The target was an XRE family transcriptional regulator from the PVC group of bacteria, or possibly one domain of it. Its binding site was mostly helical, taking in the stretches from E49 to L63, M74 to Q88 and R110 to W118, with loop residues such as R55 and I116 among them.

Target sequence: MITVKRKVQFTREAHGRRRVAPATTEPKPVEPGRVPRISRLMAVAIRLERMLQTREVSDIHELARLGHVTQPRMSQILALTLLAPDIQEELLFLPRVTAGKSAIHEKMLRPISAEIDWARQREMWRKAVAGR

The binder was a nanobody, starting from this sequence: QLQLQESGPGLVKPSETLSLTCTVSGGSIINSDYKWGWIRQPPGKGLEWIGHIYYTGAAVYNPSLENRVTISVDTSKNQFSLKLSSVTAADTAVYYCARLETLTSLVDHRGQGTLVTVSS

Structure prediction before any mutation:
Amino acid sequence: MITVKRKVQFTREAHGRRRVAPATTEPKPVEPGRVPRISRLMAVAIRLERMLQTREVSDIHELARLGHVTQPRMSQILALTLLAPDIQEELLFLPRVTAGKSAIHEKMLRPISAEIDWARQREMWRKAVAGR
Amino acid sequence: QLQLQESGPGLVKPSETLSLTCTVSGGSIINSDYKWGWIRQPPGKGLEWIGHIYYTGAAVYNPSLENRVTISVDTSKNQFSLKLSSVTAADTAVYYCARLETLTSLVDHRGQGTLVTVSS
């Protein structure tokens, strides 16, 4: 397995602080924030849909097994691809979270993705994000 | 010219299973660019996605219906079907079959719809 880790290093030290701490003084890492869970889930959903389309997997049971989730959970994830393209794009590019949890979570999207009319989805989405 | 036609009983008793078939003509269901869906519209309400299926047999369902719905495909007949179990009056709706683009989920063709009434 290849593990790819993106490392973002920001070296900022407060000037004026004096310490006798040779090799033990590391720059305090600046945490770049983390991609919101819903953004990761949206990206996963798009990839899984692609795998079904290209026949990399033969059925949703195999897909659920590979993802270590139940088939109903796999259906929940894949349902995100029913969101209008502009909503999917907005989810993908949500700001990174530096503390706490994202204001946007999967449960907010479930009733929206069940709506097949994109204009209606956009209305529901705007109300949901405005109520945060 | 692609056409989708729903068929099945228009009246179903409460607690029984609603069963519909969509026959696809003017195009092949065996096509990875599309997925095949069921949508419904209860009286006076908007359209609701029920689920969809790929020609390979992989199906994705509306989570609110997951425990009652089964969608299947028969590529030799160029058909796909819906079964919705344990129906109640809330399941009364016009049911549509549809073709959706796989990547965008855009509905580009829809059948005329068939009214299914759940009544005792």

Every structure and binding effect described here was computed rather than measured. A script chose the substitutions, and each candidate was built on and compared with the reference, the best design up to that point.

In the starting model, the nanobody's framework residues I39 and L47 lay against target I116, while its W49 rested on target A79, L82 and A114. From the binding loops, K35 in CDR1 formed a salt bridge with target E49, Y54 in CDR2 hydrogen-bonded to the same glutamate, and CDR3 reached target Q53, T81 and W118, among others.

The first candidate, T56S+A58V in CDR2, was strongly favored by the calculation and became the reference. Binder position 56 only grazed target S58 before and after. Position 58 traded contact with the target's acidic D59 for its hydrophobic L52 and I60, plausibly better company for a valine. Binder S32 and D33 also gained hydrogen bonds to target Q53, and neither substitution could be credited alone.

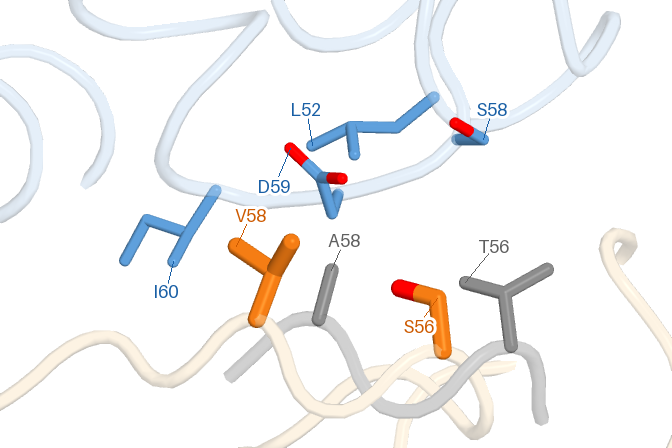
A58V and T56S near target L52, S58, D59 and I60, with old side chains gray, new ones orange and target residues blue. Only one of the repeated predictions is pictured each time, with dashes for its possible hydrogen bonds; only those that persist from model to model count as bonds in the text.

S32D+Y54P+T102I was heavily disfavored. In the reference, binder S32 and T102 contacted target Q53, and Y54 engaged target E49 and L52. The candidate could not be placed reliably, so its contacts were unknown. Proline lacks tyrosine's ring and hydroxyl and constrains the backbone, making it one possible culprit.

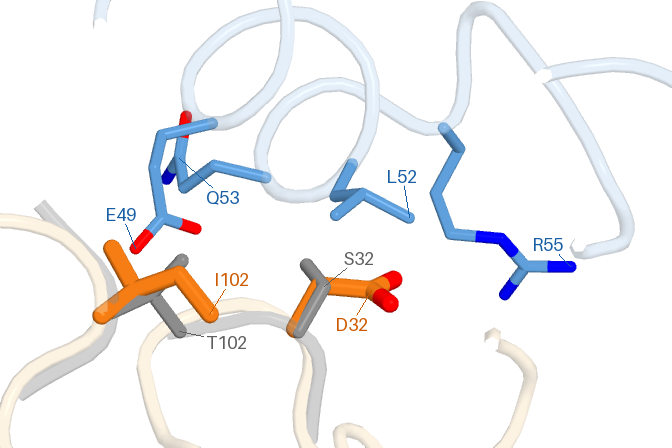
S32D and T102I laid onto the earlier pose, beside target E49, L52, Q53 and R55.

L106R in CDR3 made little difference and was not kept. The leucine had leaned on target W118, whereas the arginine found no stable partner, suggesting that this contact contributed little.

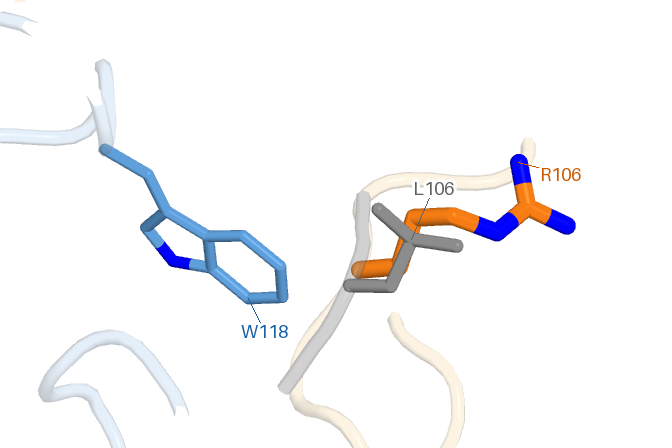
L106R with target W118.

The calculation favored Y55D, which was carried into the reference. This CDR2 tyrosine had hydrogen-bonded to target R55, and aspartate formed a salt bridge instead. Pairing opposite charges probably explained the gain, although several contacts elsewhere also changed.

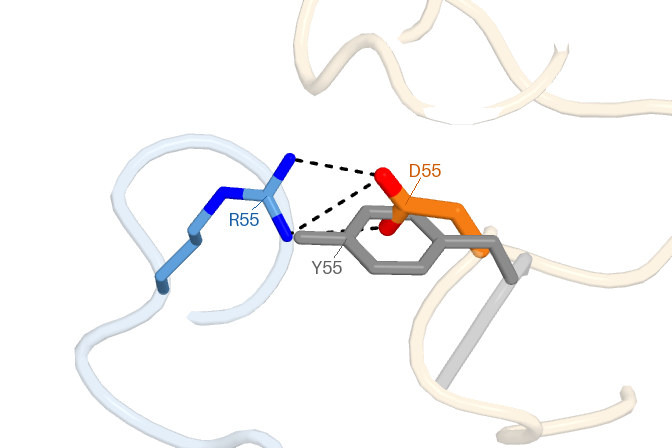
Y55D beside target R55.

A59S+T102V+L103G came out about even, leaving the reference unchanged. Binder position 59 stayed at the edge of contact with target S75. In CDR3, valine kept threonine's contact with target Q53 and added E49, while glycine exchanged leucine's packing against target E49, R50 and Q53 for a backbone hydrogen bond to E49. Gains and losses may have cancelled.

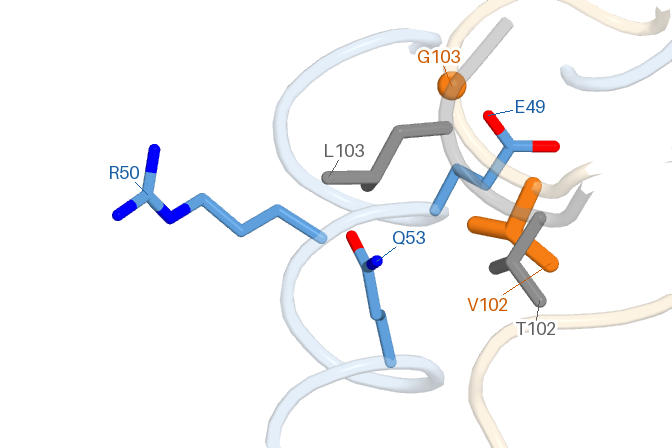
L103G and T102V near target E49, R50 and Q53.

L106R, tried again with D55 now in the binder, was once more neutral and set aside. This time arginine retained the contact with target W118, so neither keeping nor losing it seemed to matter much.

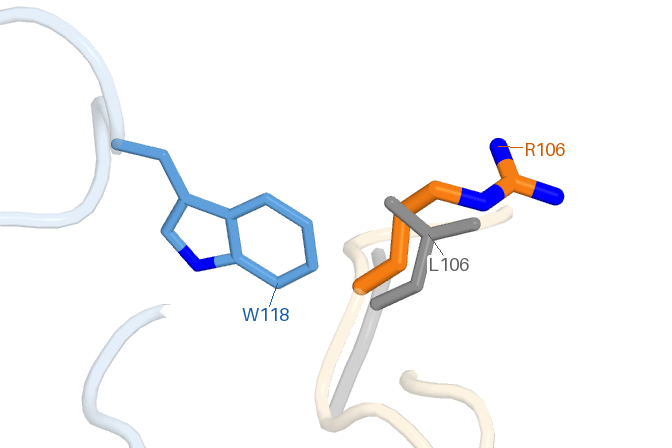
L106R next to target W118.

S32Q+Y61I was neither favored nor disfavored, and the reference stood. Glutamine in CDR1 lay against target R55 as serine had, while CDR2 position 61 lost its backbone hydrogen bond to target S75. The bond from binder D33 to target Q53 also disappeared without an evident net cost.

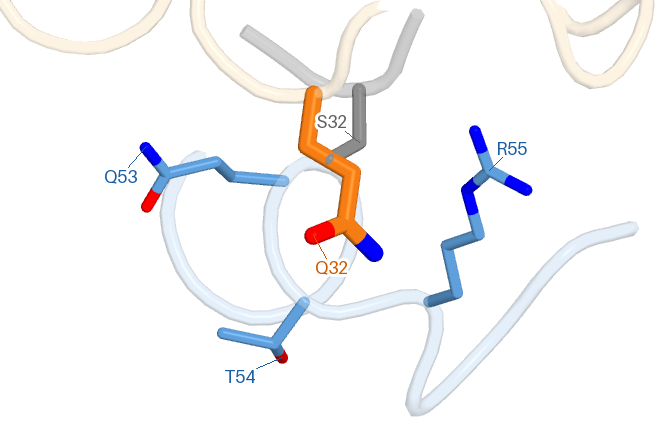
S32Q with target Q53, T54 and R55.

A59S alone left the prediction essentially unchanged and was not adopted. Alanine had brushed target S75, and serine brushed both S75 and I60, its hydroxyl apparently finding nothing useful to do.

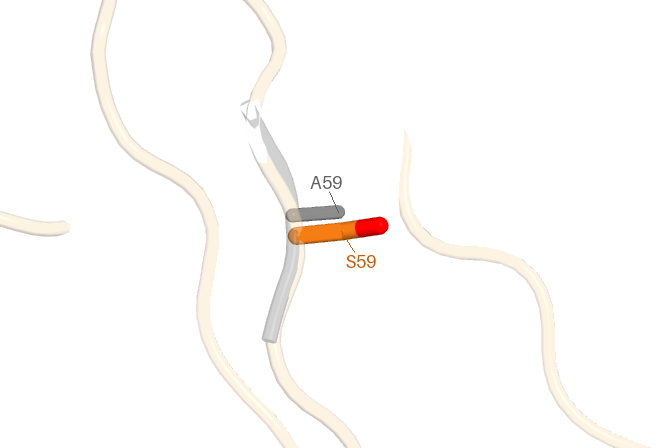
A59S, with no target residue near enough to draw.

H52A+T102V+L103G was favored by the calculation and became the reference. The CDR3 pair again added packing and a backbone hydrogen bond at target E49. In CDR2, H52 had only skimmed target L82, and alanine made no lasting contact. Elsewhere, binder K35 gained a hydrogen bond to target T81. Because the CDR3 pair had been neutral alongside A59S, removing the histidine probably helped, perhaps by giving its neighbors room, but H52A was never tested alone.

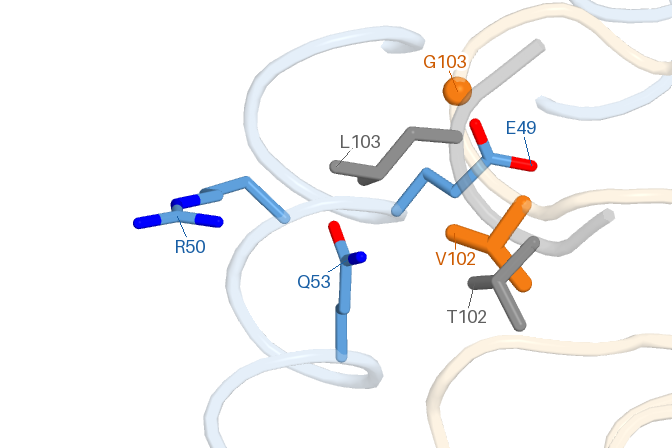
L103G and T102V against target E49, R50 and Q53.

The calculation strongly disfavored S32D+T104S+S105K. Binder position 32 swapped a hydrogen bond to the backbone of target Q53 for a salt bridge with R55, and position 104 remained peripheral. Binder S105 had hydrogen-bonded to the backbone of target T81 and touched L82, whereas lysine lay against W118. Losing the serines' short-range bonds may have outweighed the new charge pair.

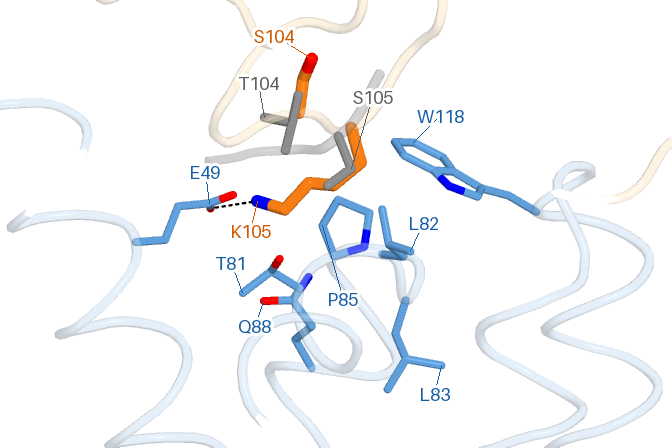
T104S and S105K among target E49, T81, L82, L83, P85, Q88 and W118.

Y54T+S56R+S105I was also disfavored by a wide margin. The pose shifted, and binder position 56, previously barely in contact, formed a salt bridge with target E49. However, threonine lost the tyrosine's hold on target E49 and L52, and isoleucine lost the serine's bond to target T81, merely grazing I116 and D117. One added salt bridge apparently could not offset that disruption.

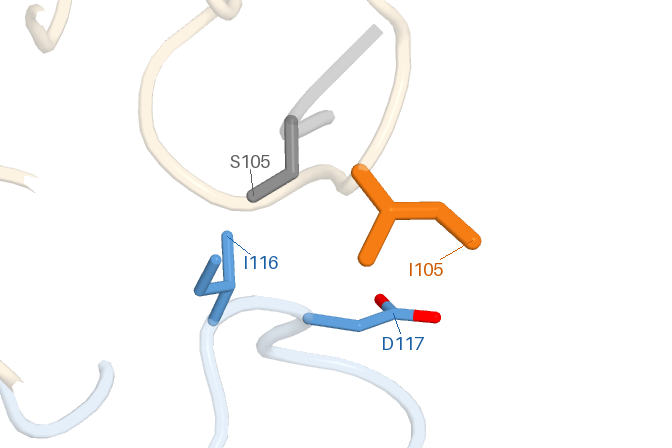
S105I near target I116 and D117, with the old binder laid onto the new pose.

By itself, T104S had no appreciable effect and was dropped. Threonine had lightly touched target T81, L83, P85 and W118, and serine still skimmed the last two. That pointed to S32D, S105K or both as the likely trouble in the earlier combination.

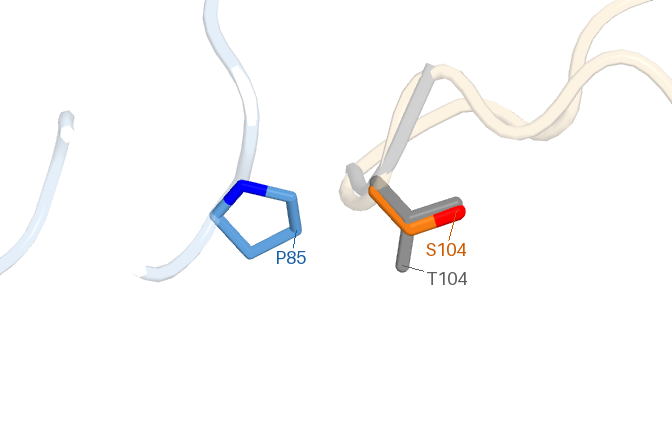
T104S beside target P85.

D55Y+V58I+V102I was sharply disfavored. The restored tyrosine lost the salt bridge to target R55 and found no steady replacement. Isoleucine at binder position 58 kept target L52 but lost I60, while position 102 kept its partners, target E49 and Q53. The contacts thus implicated the CDR2 substitutions without separating them.

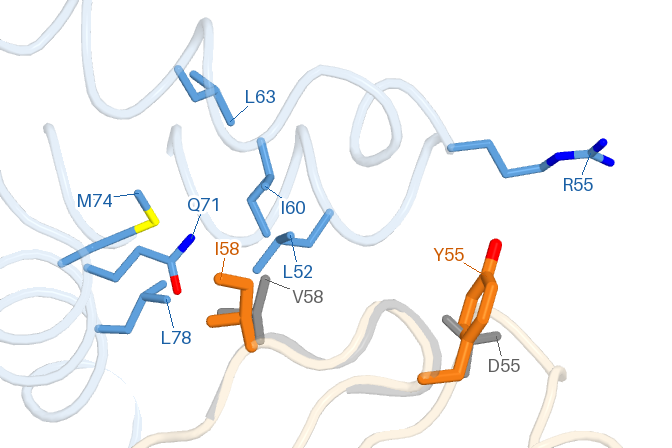
V58I and D55Y with target L52, R55, I60 and their neighbors.

For I30T+S32D+V58A, the calculation was again strongly unfavorable. Binder position 30 lost a faint contact with target R55, and D32 hydrogen-bonded to target Q53 through backbone while its neighbor D33 let go. Alanine at position 58 left target L52 and I60 for D59. This fitted the idea that valine suited that hydrophobic patch, although S32D was again a suspect.

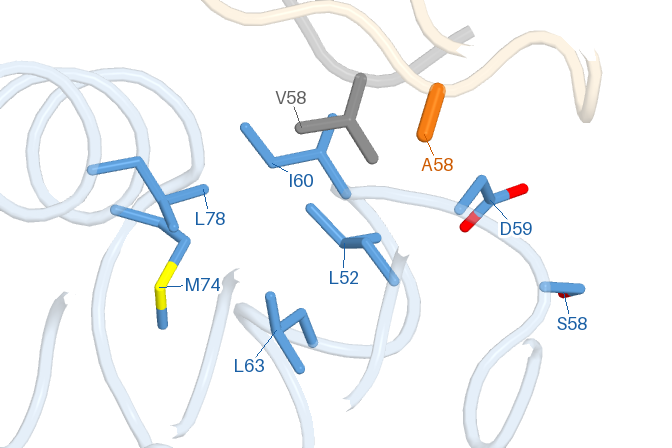
V58A with target L52, S58, D59, I60 and nearby residues.

Y54R was disfavored. Tyrosine had hydrogen-bonded to target E49 and packed against E49 and L52. Arginine made a salt bridge with E49 and reached target T81 and L82, but in a different pose and without L52. The site seemed to prefer a ring and hydroxyl to a complementary charge.

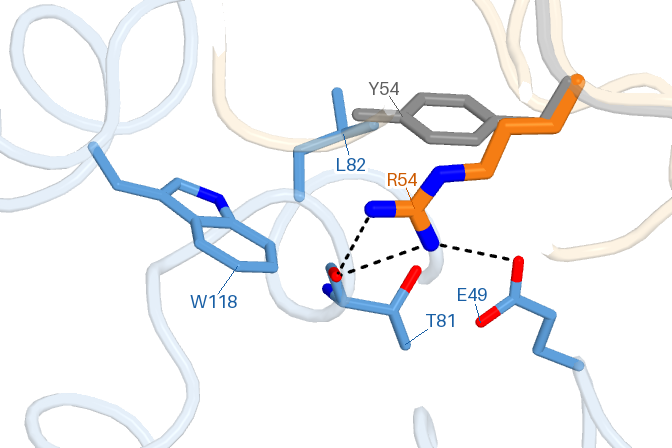
Y54R near target E49, T81, L82 and W118, with the old binder laid onto the new pose.

The best design overall carried H52A+Y55D+T56S+A58V+T102V+L103G. The calculation strongly favored it over the start, and its interface was predicted with confidence.

Final sequence: QLQLQESGPGLVKPSETLSLTCTVSGGSIINSDYKWGWIRQPPGKGLEWIGAIYDSGVAVYNPSLENRVTISVDTSKNQFSLKLSSVTAADTAVYYCARLEVGTSLVDHRGQGTLVTVSS

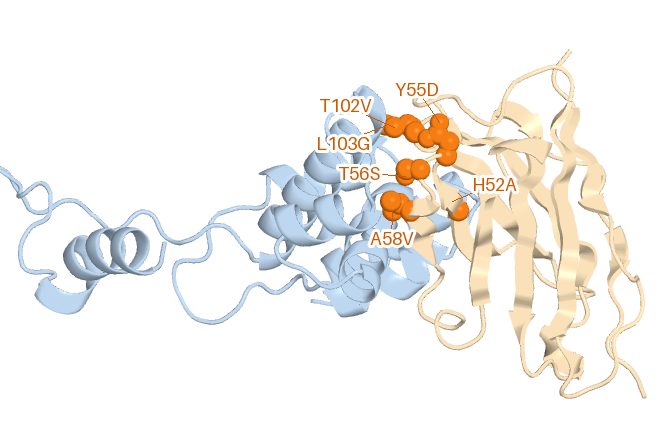
The final complex, with the target pale blue, the binder pale orange and side chains that differ from the start as orange spheres.

Against this target, the predictions favored an aspartate at binder position 55 facing target R55, the only gain traced to a single substitution. They also favored tyrosine at 54, spanning target E49 and L52. Combined substitutions supported a compact hydrophobic valine at 58 against target L52 and I60, small serines at 32 and 105 bonding to the target backbone, and A52, V102 and G103 as a set. Binder K35 at target E49 and the hydrophobic framework residues I39, L47 and W49 around target I116 also formed part of the modelled interface, though they were never varied.

Binder positions 59, 61, 104 and 106 tolerated the substitutions tried without benefiting. The predictions argued against replacing Y54, and against combinations that put aspartate at 32, a bulky side chain at 105, or alanine or isoleucine at 58. Apart from the one at position 55, new salt bridges came in disfavored candidates that had given up existing packing or hydrogen bonds to the target backbone.